# A nanobody against a MoaD/ThiS family protein

Our starting design is a nanobody that lays its CDR2 alongside a strand of the target, a MoaD/ThiS family protein from Flexistipes. Every structure and binding outcome here is a computational estimate, and none has been measured.

Target sequence: MIKVKIYGILRGYTGAAGLDLKNGITAAEIKSRLFGDKLDHSYIKVLLNGEHVDDKTVLADTSVSLFYIGGGGYPGG

Starting nanobody: QVQLVESGGGLVQAEGSLRLSCLVSGDVSSDAEMGWYRQAPGKQREFVARIEGDYLWVYADSVRGRFTISKDNSKKTLYLQMGSLQPEDTAVYYCRLVDYGDYWGQGTQVTVSS

Numbering runs sequentially along each chain and follows no antibody scheme. The binder's Y55 and W57 form backbone-to-backbone hydrogen bonds with the target's K22 and D20, respectively. Y55 also leans on target R33, while W57 lies against target M1, D20 and K22. Between them, binder L56 meets target L19 and L21, and just beyond, binder V58 touches L19.

Around this stretch, binder R50 hydrogen-bonds to the backbone of target T14, and binder D54 forms a salt bridge with target K22. The framework's R64 pairs with target D20 but also sits near the like charge of target K3.

Each step makes one substitution in the parent sequence, meaning the best design so far.

## The middle of CDR2, and the CDR3 loop

How does L56->I change predicted binding to the target? It erodes it, and the parent sequence stays.

Leucine rests against target L19 and L21, whereas the isoleucine variant cannot be placed on the target with confidence. The two side chains are equal in size and both hydrophobic, but isoleucine branches closer to the backbone. That suggests shape matters here, though there are no reliable new contacts to confirm it.

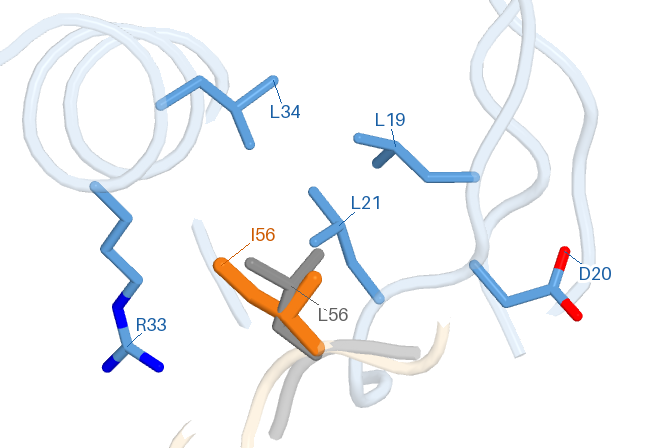
L56->I is shown with the old side chain in gray, the new one in orange, and target L19, D20, L21, R33 and L34 in blue. Dashes in these pictures mark polar contacts in a single prediction; some don't hold up in repeat predictions, and the text doesn't count them.

Is V98->S expected to increase the binder's affinity? No, little change is expected, so valine is kept.

This CDR3 position makes no lasting contact with the target as either valine or serine. Elsewhere, the hydrogen bond from binder R50 to target T14 disappears at no evident cost.

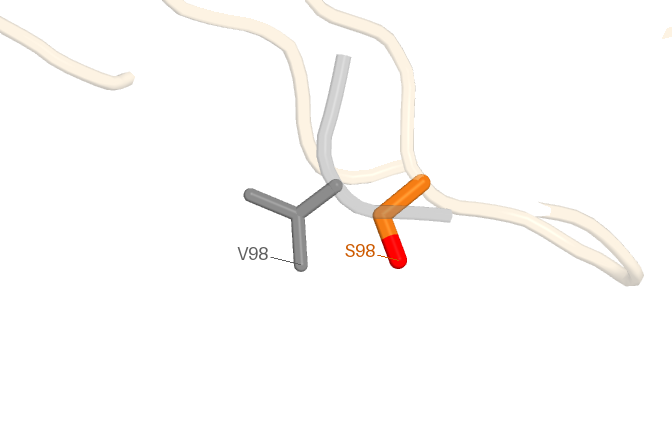
V98->S is shown with no target residue near enough to draw.

Would the D102->S version be a better binder than the parent sequence? No, the two are predicted to be on par, and the substitution is set aside.

Neither aspartate nor serine engages the target steadily from this part of CDR3. Binder D61 gains a hydrogen bond to the backbone of target A17, but the design as a whole does not benefit noticeably.

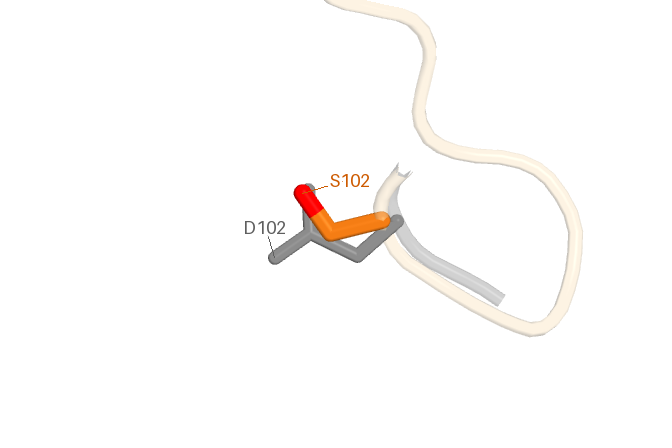
D102->S is shown with the old binder laid onto the new pose and no target residue within drawing range.

Is the D102->G variant a poorer binder? No, it is computed to be about equivalent, and the parent sequence stands.

Glycine removes the side chain altogether and likewise makes no steady contact. With aspartate, serine and glycine faring alike, the target appears indifferent to the charge at this position.

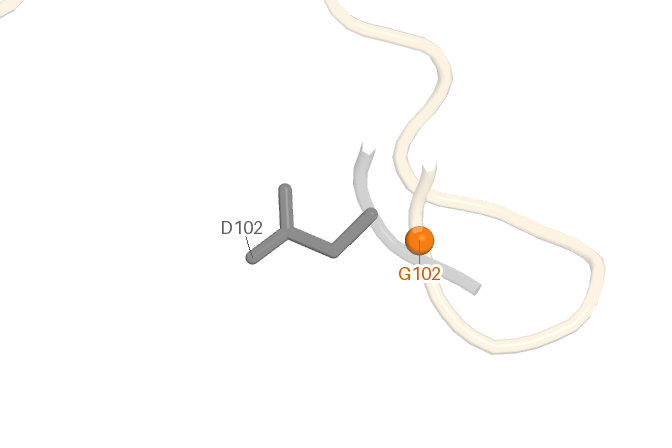
D102->G is shown with no target residue close enough to appear.

## Along CDR2, from position 50 to 59

Following R50->H, how does the binder compare with the parent sequence? It is predicted to bind far worse, so arginine remains.

Arginine reaches the backbone of target T14, while the histidine variant has no dependable pose. Histidine is shorter and mostly uncharged, so reach or charge may be what is missing. Recall, though, that V98->S loses the same hydrogen bond harmlessly, so that bond alone does not explain the drop.

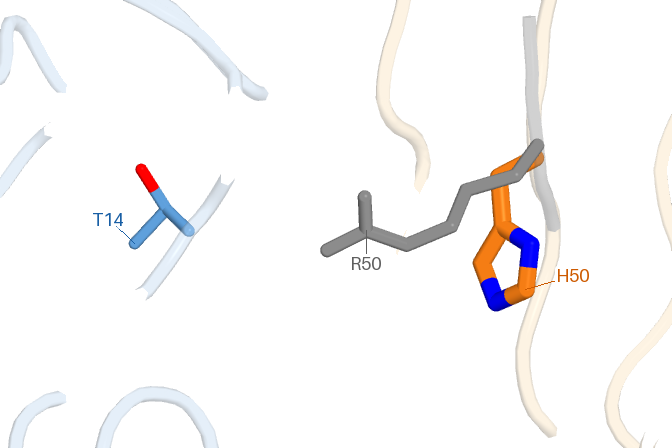
R50->H is shown beside target T14.

Does L56->V improve recognition of the target? No, modelled recognition worsens sharply, and leucine is kept.

The packing of leucine against target L19 and L21 gives way to an uncertain placement of the binder. Valine branches early, as isoleucine does, and is also a carbon smaller, so it probably cannot fill the same space.

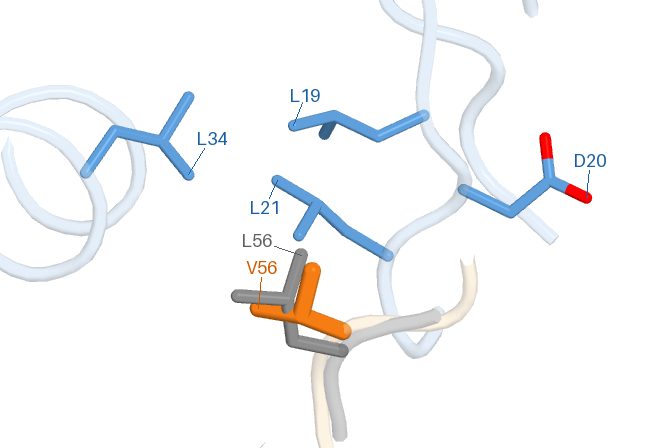
L56->V is shown among target L19, D20, L21 and L34.

What does Y59->T do to predicted binding? It boosts it, and this variant becomes the parent sequence.

Tyrosine only grazes target A16, G18 and D20, and threonine just brushes A16 and G18. The clearer changes lie elsewhere: binder D61 gains a hydrogen bond to the backbone of target A17, and binder R64 is no longer close to target K3.

A smaller residue well suited to strands may let the neighbouring framework settle with less repulsion. The D61 bond is unlikely to be the whole reason, since it also appears with D102->S without a gain.

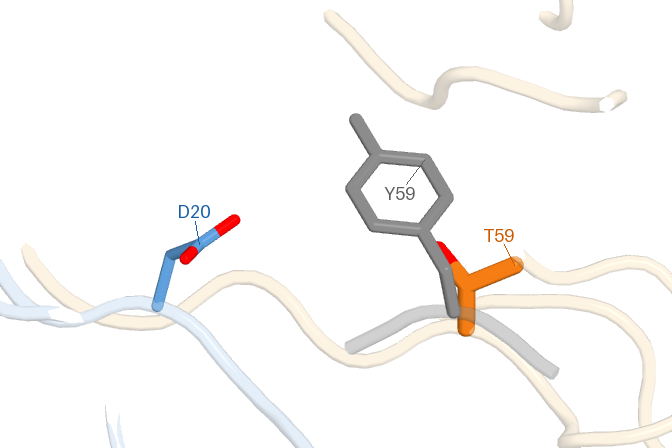
Y59->T is shown beside target D20.

## The side chains facing target R33 and T14

Should we expect Y55->H to raise affinity? No, a decrease is expected, and the substitution is dropped.

In the parent sequence, tyrosine lies against target K22 and R33. Histidine keeps the backbone hydrogen bond with K22 but gives up that packing, and binder L56 loses a contact it now has with target L34. The smaller ring seems to surrender surface while offering nothing in exchange.

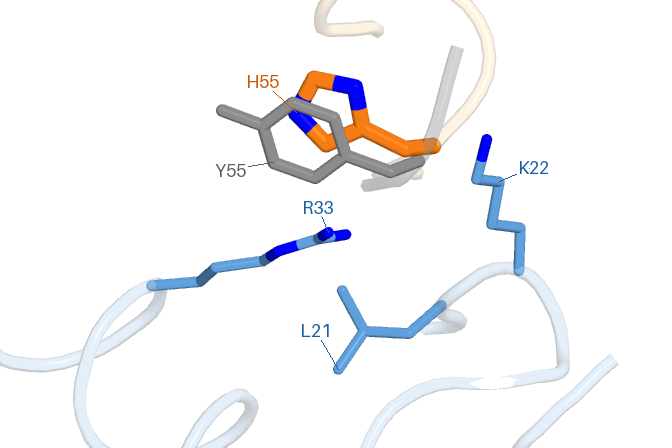
Y55->H is shown with target L21, K22 and R33.

Is the Y55->D version a better binder than the parent sequence? Yes, it is predicted to be the better one, and D55 is carried forward alongside T59.

Aspartate preserves both the backbone bond and the packing with target K22, and it replaces the ring's contact with target R33 by a salt bridge. Its neighbours join in: binder E52 gains a salt bridge and a backbone hydrogen bond to R33, and binder L56 now touches R33 too. The likely lesson is that a compact negative group suits this arginine better than an aromatic ring does.

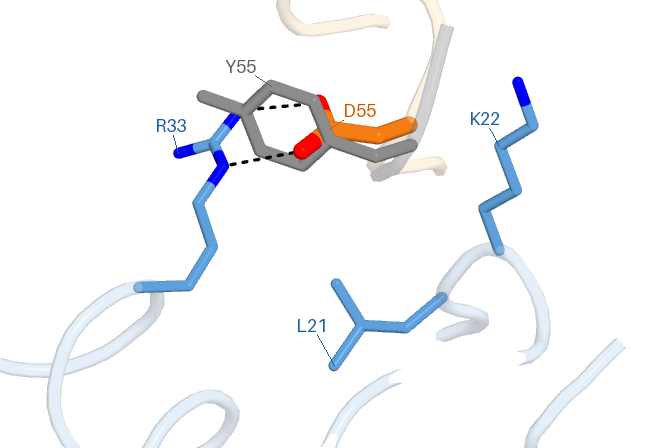
Y55->D is shown with target L21, K22 and R33.

Does R50->I make for a poorer binder? Yes, a far poorer one by prediction, so the parent sequence is unchanged.

An isoleucine side chain cannot donate arginine's hydrogen bond to target T14, and the variant finds no trustworthy pose. Together with histidine, this points to a need for a long, positively charged side chain, although the contacts leave the size of the loss unexplained.

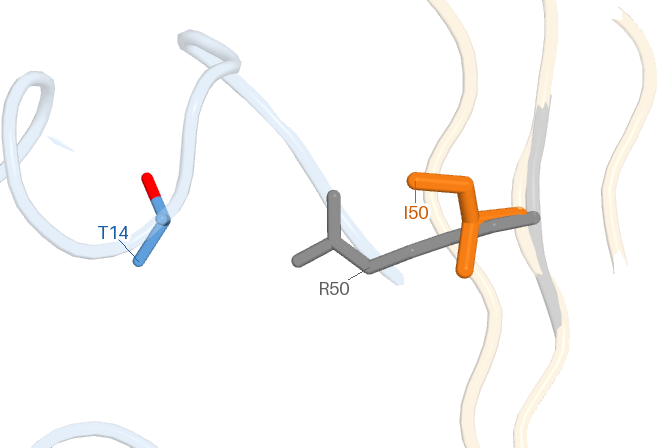
R50->I is shown near target T14, with the variant laid onto the earlier design's pose.

After D55->E, how does binding compare with that of the parent sequence? It is computed to be worse, and aspartate stays.

Glutamate retains the backbone bond and packing with target K22, yet the salt bridge to target R33 is gone. Binder R50 also loses its bond to target T14, and binder L56 its contact with target L34. The charge is the same, so the extra methylene presumably puts the carboxylate in a less useful place.

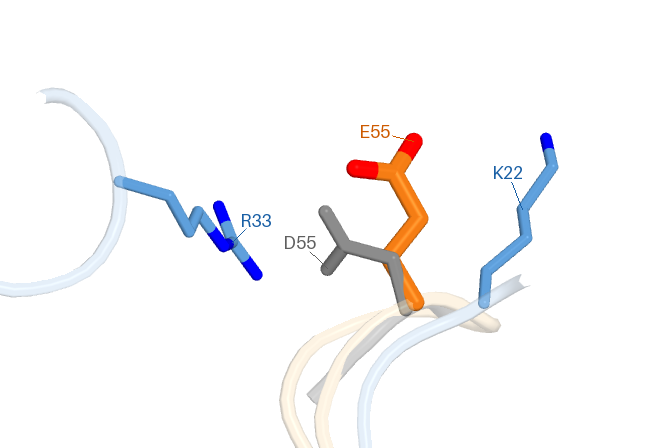
D55->E is shown with target K22 and R33.

## CDR2 along the target strand

Does L56->F confer better recognition of the target? No, predicted recognition is much worse, and the step is not kept.

By now leucine nestles among target L19, L21, R33 and L34. With phenylalanine, no convincing arrangement of the complex emerges. The ring is hydrophobic, but it is probably too bulky and rigid for that space.

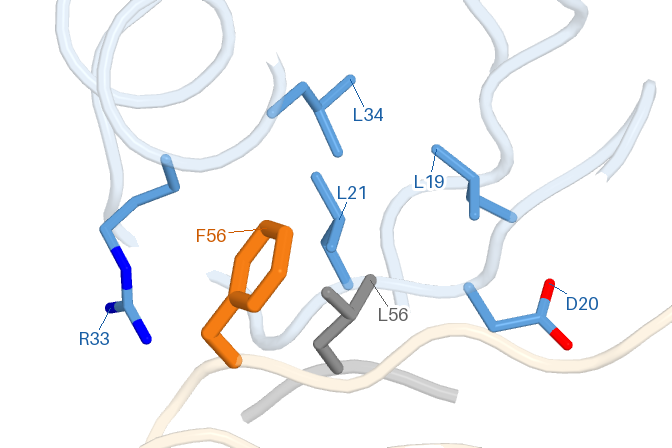
L56->F is shown among target L19, D20, L21, R33 and L34.

Briefly, what is the modelled effect of L56->Y on binding? It erodes binding severely, so leucine stays.

Here too, leucine's contacts with target L19, L21, R33 and L34 give way to an unreliable pose. Tyrosine brings the bulk of phenylalanine plus a hydroxyl, and the chance to form a hydrogen bond apparently does not make up for the size.

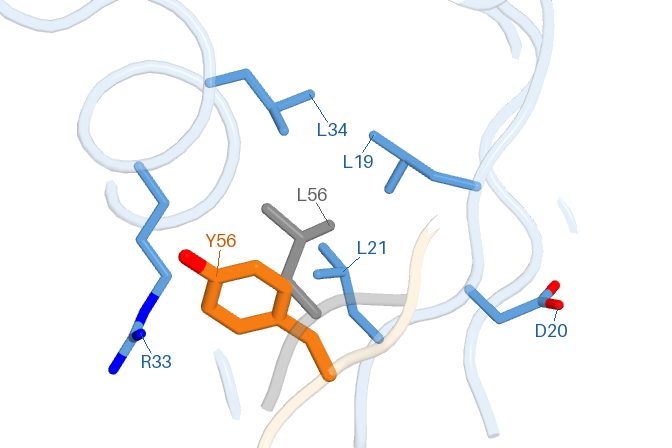
L56->Y is shown among target L19, D20, L21, R33 and L34.

Is L56->S expected to increase affinity? No, a large decrease is expected, and the parent sequence holds.

Serine is small and polar, with little surface to offer the target leucines that L56 touches, and the binder's placement again becomes uncertain. If the rings overfill this site, serine plausibly leaves it empty.

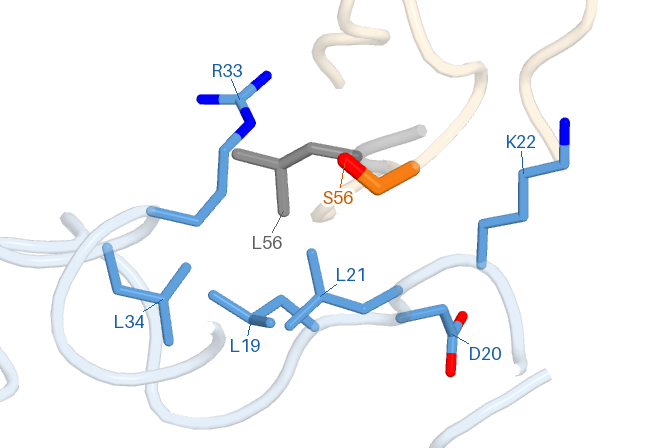
L56->S is shown with target L19, D20, L21, K22, R33 and L34, the variant laid onto the earlier design's pose.

Is the W57->I variant a poorer binder of the target? Yes, it is predicted to be much poorer, and tryptophan is retained.

Isoleucine still makes the backbone hydrogen bond with target D20, but the packing against target M1, D20 and K22 vanishes. A broad indole ring can cover a methionine and the aliphatic parts of charged side chains at once. Backbone pairing seems insufficient without that cover.

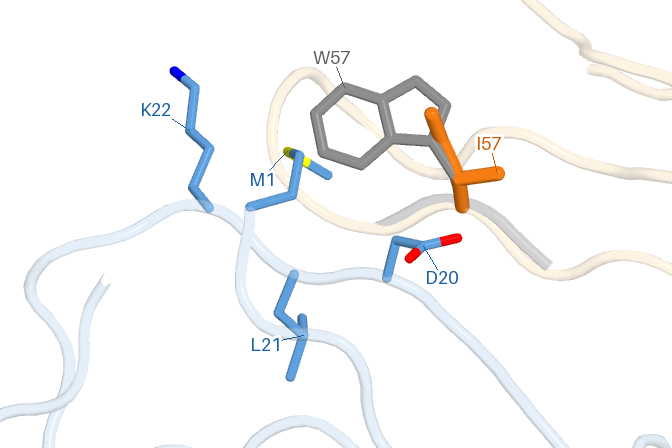
W57->I is shown with target M1, D20, L21 and K22.

Following L56->I, this time in a parent sequence carrying D55 and T59, how does the binder compare? It is predicted to bind far worse, and the substitution is discarded.

Now there is a pose to read. Isoleucine touches only target L21, giving up L19, R33 and L34, and binder E52 loses both its salt bridge and its backbone hydrogen bond to R33. Moving a single methyl branch appears to disturb the hydrophobic fit and the polar contacts beside it.

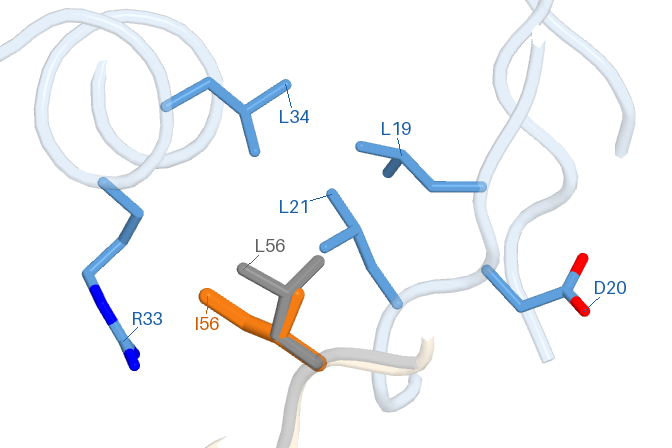
L56->I is shown among target L19, D20, L21, R33 and L34.

Does D54->E sharpen recognition of the target? No, computed recognition is essentially unaffected, so aspartate is kept.

Although binder D54 forms a salt bridge with target K22 in the starting design, it only skims that lysine in the parent sequence, and glutamate does the same. The lengthening that is costly at position 55 is tolerated here, probably because there is no close fit to upset.

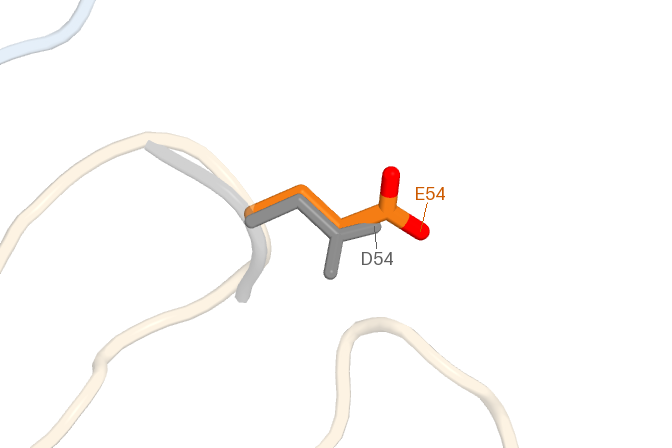
D54->E is shown with no target residue near enough to draw.

## The interface as a whole

The best design overall is Y55->D + Y59->T. It is predicted to bind far better than the starting design, with moderate confidence in the modelled interface.

Final sequence: QVQLVESGGGLVQAEGSLRLSCLVSGDVSSDAEMGWYRQAPGKQREFVARIEGDDLWVTADSVRGRFTISKDNSKKTLYLQMGSLQPEDTAVYYCRLVDYGDYWGQGTQVTVSS

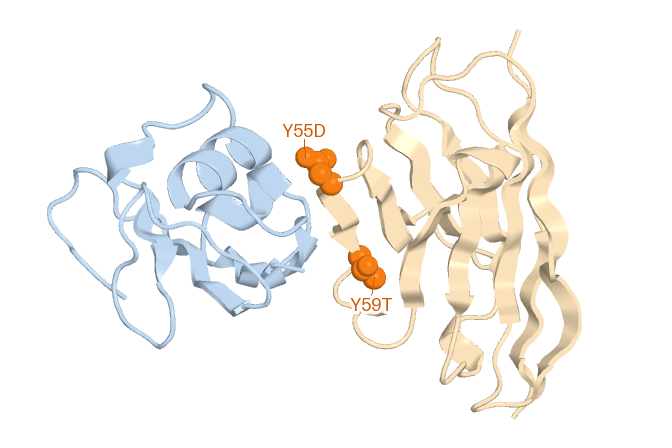
The whole final complex is shown with the target in pale blue, the binder in pale orange, and the side chains changed by Y55->D + Y59->T as orange spheres.

So what does this target want from a binder? The predictions favor a CDR2 that pairs its backbone with target D20 and K22 and supports that pairing with closely fitted side chains. Binder position 55 does best with a short acid, aspartate, which joins E52 in engaging target R33. Position 56 calls for leucine against target L19, L21, R33 and L34, and position 57 for the broad ring of tryptophan over target M1, D20 and K22.

Around this core, the predictions favor arginine at binder position 50 and threonine over tyrosine at 59. Binder V58, D61 and R64 add contacts along target A17 to D20, though no step tests them directly. Positions 54, 98 and 102 tolerate the substitutions tried without gaining from them.

What the predictions advise against is histidine or isoleucine at 50, histidine or the longer glutamate at 55, isoleucine at 57, and an aromatic, small polar or beta-branched residue at 56. At the centre of this interface, matching charge or hydrophobicity appears to help only when length and shape match as well.